Engineer: The target is the putative restriction endonuclease domain-containing protein from Rhodopirellula baltica.

Target sequence: MKFPVPDLAVEVLSPSTEARDRGVKFEDYAANRVGEYWIISTEEATVEQFVLEKGTYHLRMKSSSGRLVSTVVTGLELEVEALFDEEKNLAALAQILA

Starting nanobody, numbered sequentially along the chain: QVQLQESGGGVVGPGGSLRLACAFSGRISDDDIIAWFRQTPGEERDFVAAIGLSDGSASYGDFVEGRFTITRDNAKNTVNLQMNFLKPEDTADYYCAAFVAEDDSILLLYWGQGTQVTVSS

Backbone model:
Amino acid sequence: MKFPVPDLAVEVLSPSTEARDRGVKFEDYAANRVGEYWIISTEEATVEQFVLEKGTYHLRMKSSSGRLVSTVVTGLELEVEALFDEEKNLAALAQILA
Amino acid sequence: QVQLQESGGGVVGPGGSLRLACAFSGRISDDDIIAWFRQTPGEERDFVAAIGLSDGSASYGDFVEGRFTITRDNAKNTVNLQMNFLKPEDTADYYCAAFVAEDDSILLLYWGQGTQVTVSS
Repeated sequence: MKFPVPDLAVEVLSPSTEARDRGVKFEDYAANRVGEYWIISTEEATVEQFVLEKGTYHLRMKSSSGRLVSTVVTGLELEVEALFDEEKNLAALAQILA
Repeated sequence: QVQLQESGGGVVGPGGSLRLACAFSGRISDDDIIAWFRQTPGEERDFVAAIGLSDGSASYGDFVEGRFTITRDNAKNTVNLQMNFLKPEDTADYYCAAFVAEDDSILLLYWGQGTQVTVSS
């Protein structure tokens, strides 16, 4: 049996990784059936929510405001603005997702 | 790459205690966070507690009000949630989650299957 895949991947963009994240990683997560993928741009103050449908990611939402509701993790919801009120390190992000 | 297994759920009376455990395995590093969430049907998942694996720093949801304690057992690759003074409103499915840094910019989220806690009067 293969190792479990993540339910959700969340990325915070940096200039050094953007092309990789929108290309190779995007395809890699879809091929491994990661059901939902968020791309956060701290420069634009936006989040893109991609949802896997029949092997391909489709953009469900790109916004700087409003509610972000996960499609694969039932009950995971947050205000988009909350993603941008704190520093963007991974520990802070995990706390915001709470 | 990460496996989570919850245990310790059950039925208790008001004011009782339970200790939940989350056994984790696979690619886990000190940069990672293990957390507990809970969910009742038809509601959002509520943040319960989180612990950073590097320094043991803990945080708690507001509703916890000092009643729960999250700790890591370094010898067993286990994170425990000690729940005291349980109330009927604490009844929920409790999920262990791992927030795993894949690299400098990507956070992977893994969820366990959940363990039921029921506080019945």

Analyst: Every structure here, and every gain, loss or tie, is computed rather than measured.

Engineer: After I106L+Y110W in the binder's CDR3, does binding go down?

Analyst: Yes, it is predicted to drop. I106 lies against the target's E11, K25 and Y29, and Y110 against its V5 and P6. The variant has no reliable pose, so neither the rebranched side chain nor the larger ring can be singled out. The starting design remains the parent.

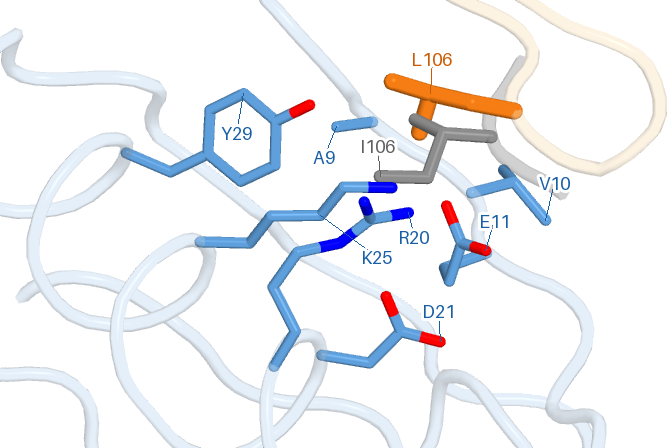
I106L near target E11, K25 and Y29, with the old side chain gray, the new one orange and the target's residues blue. In every panel, a dashed line is a polar contact in that particular model; the discussion ignores those that don't recur across predictions.

Engineer: Does E102D+Y110I, also in CDR3, make a weaker binder?

Analyst: Yes, weaker in the prediction, and its placement is uncertain. Shortening E102 may strain its salt bridge to the target's K25, while isoleucine lacks the flat ring that covers target V5 and P6. Either could matter, and neither is kept.

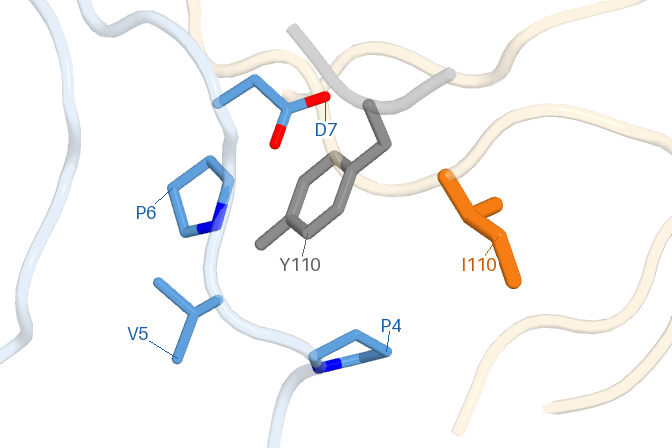
Y110I beside target P4, V5, P6 and D7.

Engineer: With L107M in CDR3, would the complex be more or less stable?

Analyst: About equally stable, as modelled. Methionine preserves leucine's backbone hydrogen bonding to target V10 and its contact with L90 and L93 in the target's helix. It adds packing against V10, but framework residues Q39 and R45 stop packing against target T74. The parent stays.

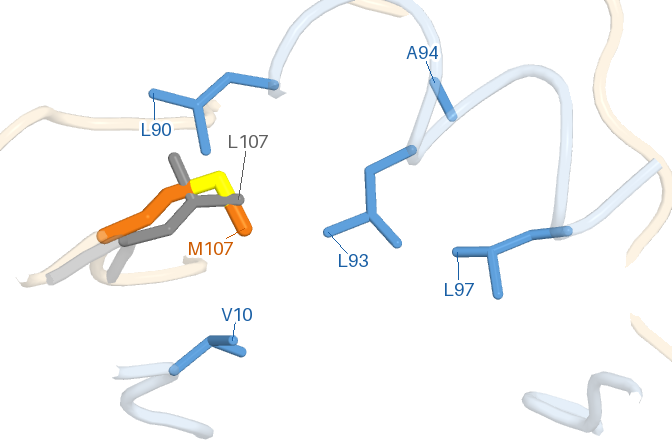
L107M among target V10, L90, L93 and A94.

Engineer: What is the expected outcome of L109F in CDR3?

Analyst: Likely impaired relative to the parent. L109 pairs its backbone with the target's strand at D7 and L8, and its side chain rests against L8. With phenylalanine no dependable pose emerges, so the contacts cannot say why. The swap is not kept.

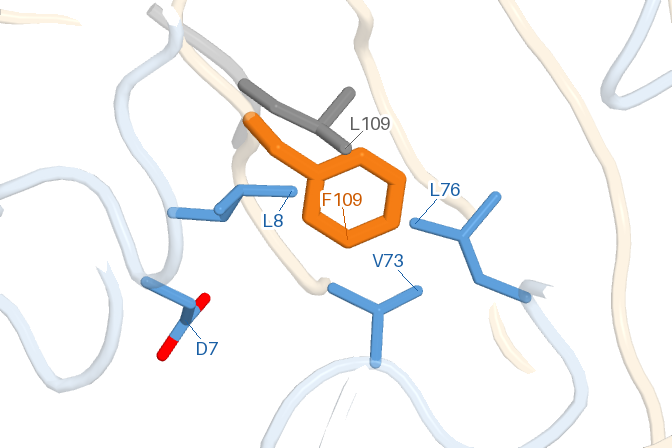
L109F near target D7, L8, V73 and L76.

Engineer: Does binding fall with S59Y+E102N+L107F?

Analyst: Yes, the computed binding falls, and the pose is unresolved. S59 in CDR2 gives up the small hydroxyl side chain that bonds to target Q95, position 102 loses the charge that pairs with target K25, and position 107 grows bulkier beside the helix. Their effects cannot be separated, and the parent stands.

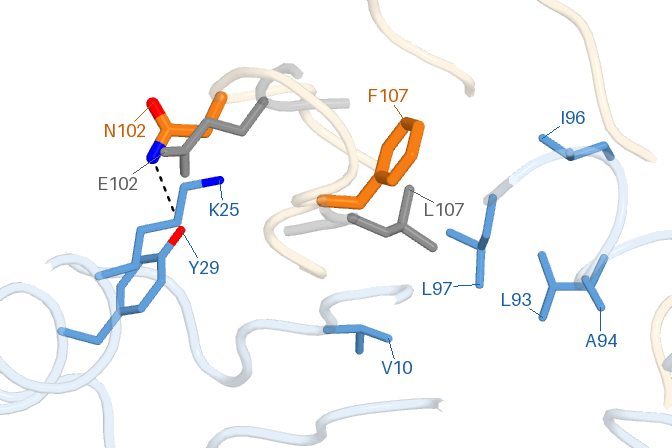
L107F and E102N with target V10, K25, L93 and A94.

Engineer: Is the binder weaker with D103S+L107F in CDR3?

Analyst: No, predicted binding is about unchanged. S103 loses aspartate's salt bridge to target R20. F107 keeps the backbone link to target V10 but leaves L90 and L93, while framework F37 picks up target L97. That salt bridge seems dispensable here, though the variant earns no promotion.

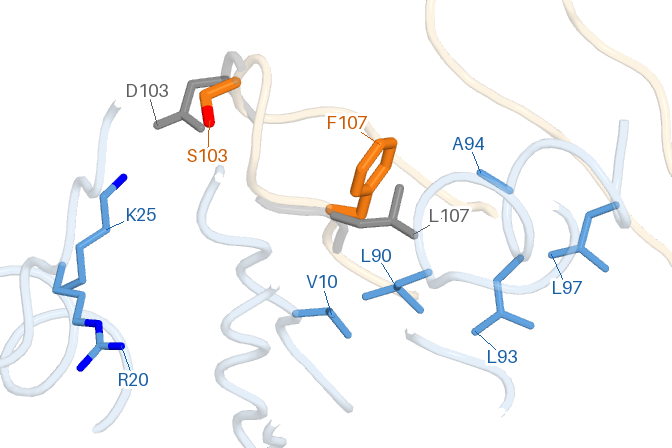
L107F and D103S with target V10, R20, L90 and L93.

Engineer: Would F99W+L109F in CDR3 make the complex more or less stable?

Analyst: More stable, by prediction, so this becomes the parent. F99 touches only the target's helix, at A94 and L97, whereas W99 reaches L8, L76, L97 and A98. F109 retains the backbone pairing and adds target V73, and framework W111 gains a hydrogen bond to the target's V72 backbone. Since L109F alone does worse, I infer that tryptophan makes the difference, perhaps by filling the hydrophobic space between strand and helix. Whether it needs F109 is untested.

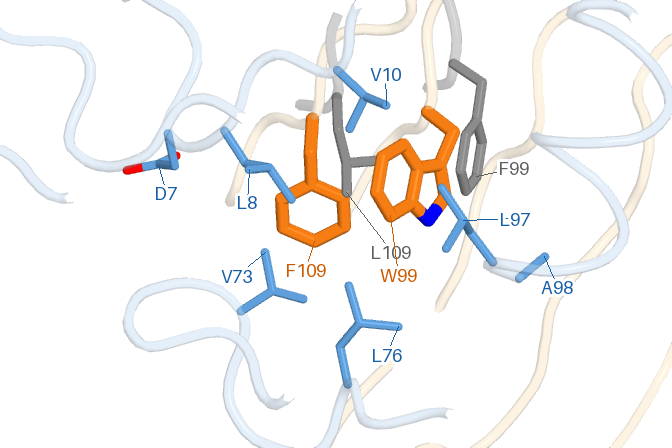
L109F and F99W among target L8, V73, L76, L97 and A98.

Engineer: How is S105R+L107A+F109M expected to compare with that parent?

Analyst: Likely much impaired, with no trustworthy pose. All three CDR3 positions pair through their backbones with the target's strand. Arginine replaces the serine that bonds to target E11, alanine removes most of the side chain against L93 and A94, and methionine replaces the ring against L8 and V73. Lost packing is a plausible cause, and the parent holds.

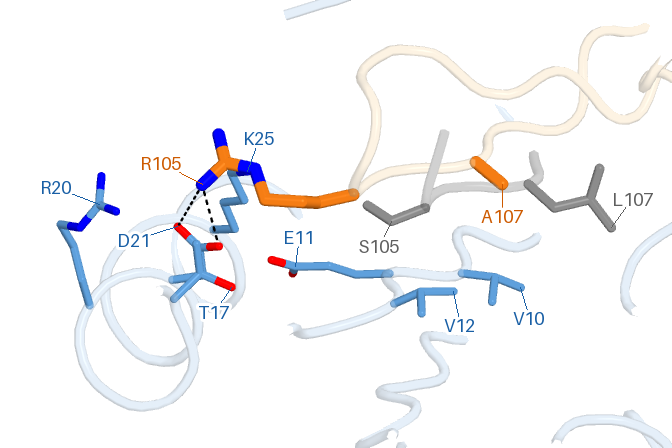
S105R and L107A near target V10, E11, V12 and R20.

Engineer: After W99G+L108Y+F109I in CDR3, does binding go down?

Analyst: Yes, sharply in the prediction, and the binder cannot be placed with confidence. Glycine removes tryptophan's whole hydrophobic surface, tyrosine may crowd the spot where L108 meets target P6 and A9, and isoleucine may not reach target V73. The blame cannot be divided, and none carries forward.

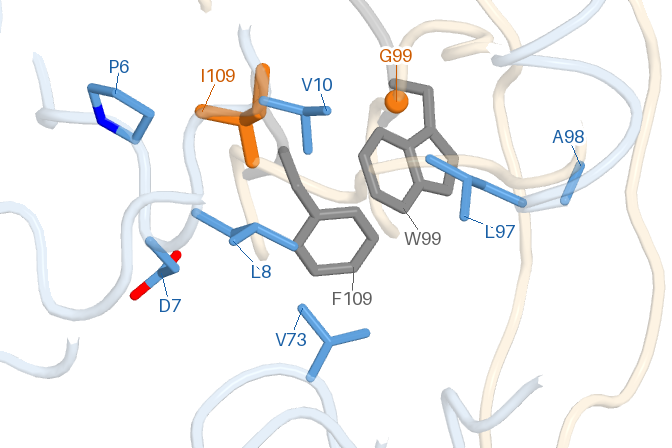
F109I and W99G, with the variant laid onto the parent's pose, near target L8, V73, L97 and A98.

Engineer: Does I106T in CDR3 weaken the binder?

Analyst: No, it is predicted to strengthen it, making a new parent. Isoleucine only leans against the target's charged E11 and K25. Threonine still packs against E11 and hydrogen bonds to both, although binder S105 loses its own bond to E11. A hydroxyl appears to suit this polar patch better than hydrocarbon alone.

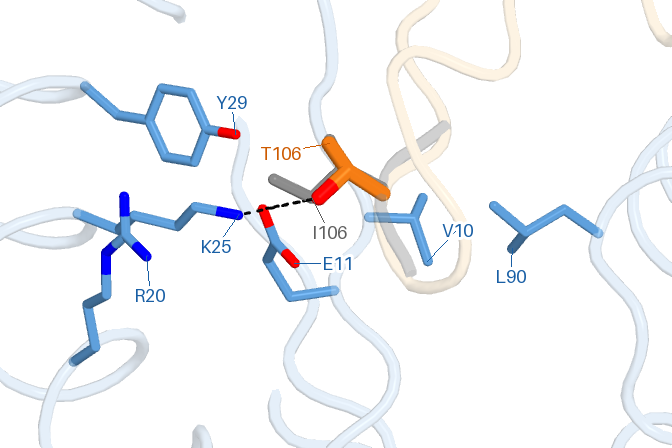
I106T beside target V10, E11, K25 and Y29.

Engineer: With T106V, is the complex more or less stable?

Analyst: Less stable, as computed. Valine has nearly threonine's shape, with a methyl in place of the hydroxyl. It stays against target E11 but cannot hydrogen bond to E11 or K25, and binder A101 loses touch with target L90. This points to the hydroxyl as the useful feature, and T106 stays.

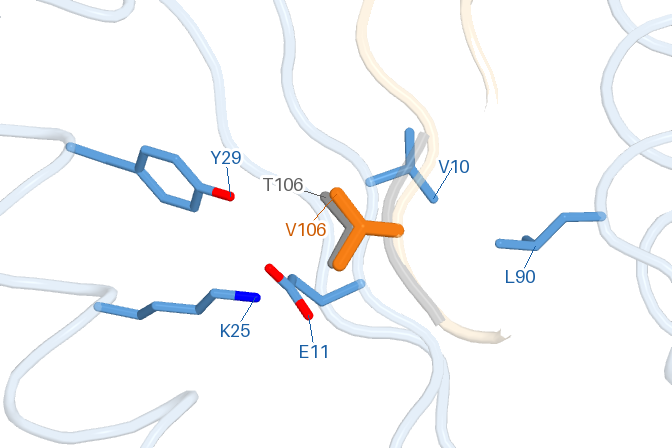
T106V beside target E11, K25 and L90.

Engineer: What is expected of G52R+A101P+D103S?

Analyst: Likely improved, and all three enter the parent. In CDR2, G52 has no lasting target contact, while arginine reaches target Q95 with a hydrogen bond. In CDR3, serine removes a negative charge that in the parent sits near target E11. P101 only grazes target L90, where alanine rests against it, but may stiffen the loop. No variant isolates which swap helps.

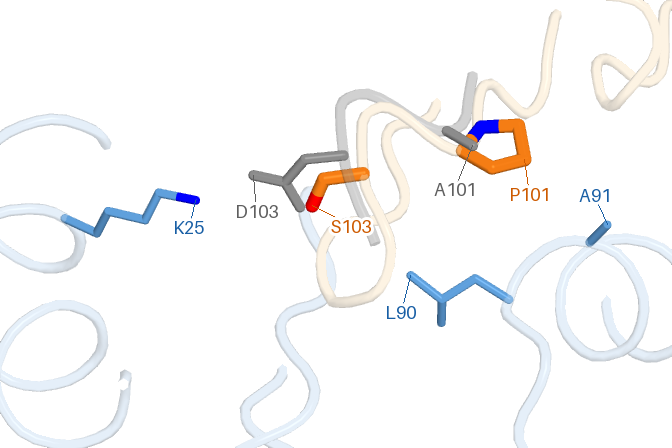
D103S and A101P near target K25, L90 and A91.

Engineer: Does binding drop after D30S+I33W+S105N?

Analyst: Yes, the predicted drop is large. In CDR1, position 30 makes no stable target contact either way, but I33 fits against the helix at target A94, Q95 and A98, and tryptophan retains only Q95. Binder R52 also loses its bond to Q95. N105 preserves the backbone pairing with target V12. The contacts cast suspicion on W33, and the parent stays.

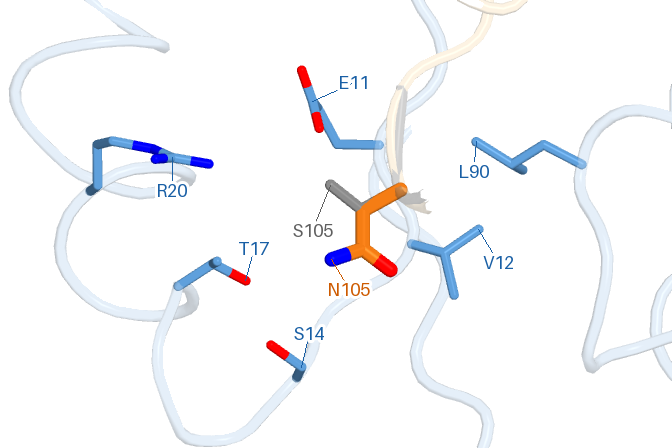
S105N near target E11, V12, S14 and R20.

Engineer: Does S105N alone make a weaker binder?

Analyst: No, modelled binding stays about level. Asparagine keeps serine's backbone pairing and adds a hydrogen bond to the target's V12 backbone, without evident benefit, so S105 remains. This suggests that the previous loss depends on the CDR1 swaps.

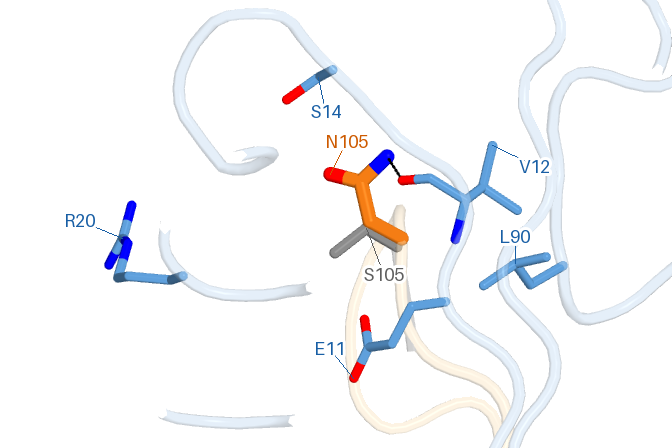
S105N beside target E11, V12 and S14.

Engineer: Would I33W+D104P leave the complex more or less stable?

Analyst: Less stable in the prediction. W33 holds none of isoleucine's contacts with the target's helix, and P104 in CDR3 loses aspartate's faint touch on target L90. Both variants with W33 fare poorly, which suggests the ring is too bulky there, although proline could also distort the loop. Neither swap is kept.

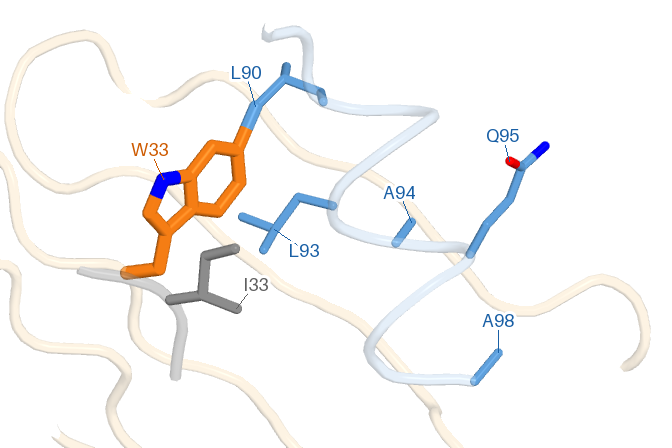
I33W near target A94, Q95 and A98.

Engineer: What is the expected result of L107M on the current parent?

Analyst: Likely impaired. The backbone bonding to target V10 survives, but the side chain shifts from target L93 and A94 to L90 and A94. The same swap is neutral in the starting design, where it keeps L93, so its effect seems to depend on the surrounding residues. L107 stays.

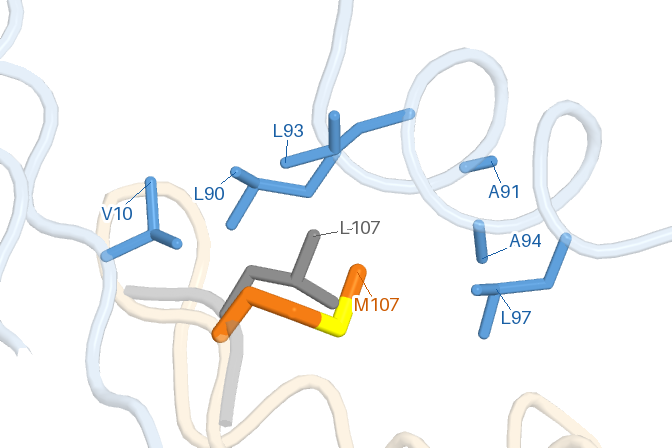
L107M among target V10, L90, L93 and A94.

Engineer: Does binding go down with T106I?

Analyst: Yes, it is predicted to go down. Restoring isoleucine keeps the packing against target E11 and forfeits the hydrogen bonds to E11 and K25, just as valine does. Threonine's advantage holds in this parent too, so it is retained.

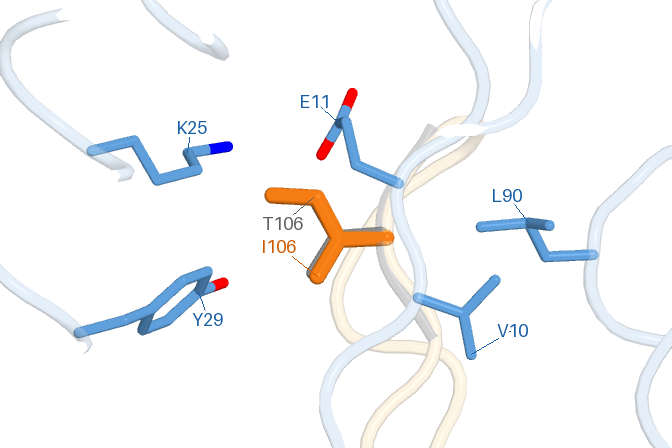
T106I beside target E11, K25 and Y29.

Engineer: Is the binder weaker with I33F+T106A?

Analyst: Yes, far weaker as modelled. F33 moves to target L93 and A94, leaving Q95 and A98, while A106 merely brushes target V10 and E11 and has no hydroxyl to offer. Binder R52 loses target Q95, and binder L107 loses target A94. Both swaps plausibly contribute, and the parent is unchanged.

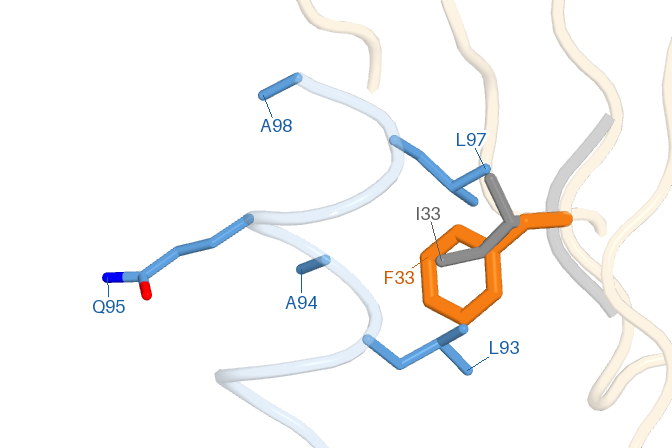
I33F near target L93, A94, Q95 and A98.

Engineer: With S103V+T106S+L108T in CDR3, is the complex more or less stable?

Analyst: Much less stable, by prediction, and no clear pose emerges. S103 has only a glancing contact with target L90 to lose. S106 keeps a hydroxyl but lacks threonine's methyl, and T108 puts a shorter, polar side chain where leucine covers target P6 and A9. This cannot show whether serine alone would serve at 106, and the parent stays.

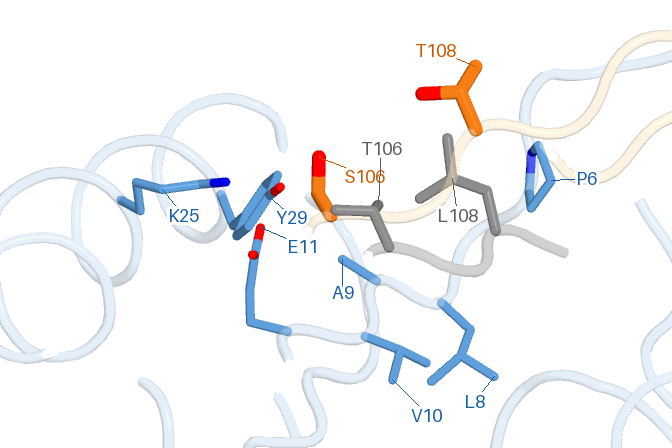
T106S and L108T near target P6, A9, E11 and K25.

Engineer: Which design is best overall?

Analyst: The one carrying G52R+F99W+A101P+D103S+I106T+L109F. It is predicted to bind far better than the start, with moderate confidence in the modelled interface.

Final sequence: QVQLQESGGGVVGPGGSLRLACAFSGRISDDDIIAWFRQTPGEERDFVAAIRLSDGSASYGDFVEGRFTITRDNAKNTVNLQMNFLKPEDTADYYCAAWVPESDSTLLFYWGQGTQVTVSS

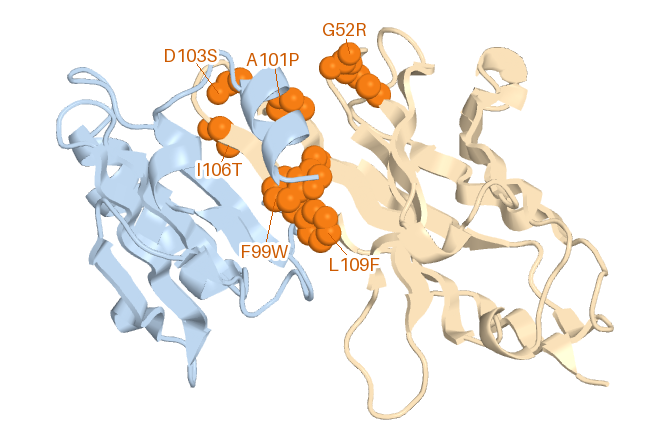
The whole final complex, with the target pale blue, the binder pale orange and side chains that differ from the start as orange spheres.

Engineer: What does this target want from a binder?

Analyst: The predictions favor a CDR3 that runs along the target's strand, with the backbones of binder 105, 107 and 109 bonded to target V12, V10, L8 and D7. Around that pairing they favor hydrophobic side chains: W99 together with F109 against target L8, V73, L76 and L97, leucine at 107 against the helix, and the original L108 and Y110 over target V5, P6 and A9.

The clearest single preference is threonine at 106, whose hydroxyl meets target E11 and K25. At the helix, the best design keeps the compact I33 and has R52 reaching target Q95. It also has P101 and an uncharged 103, though these and R52 are supported only as a group. Position 105 accepts serine or asparagine.

The predictions argue against a purely hydrophobic residue at 106 and against F109 without W99. Less certainly, because the evidence comes from combined swaps, they disfavor aromatic bulk at 33 and much smaller side chains at 99 and 107.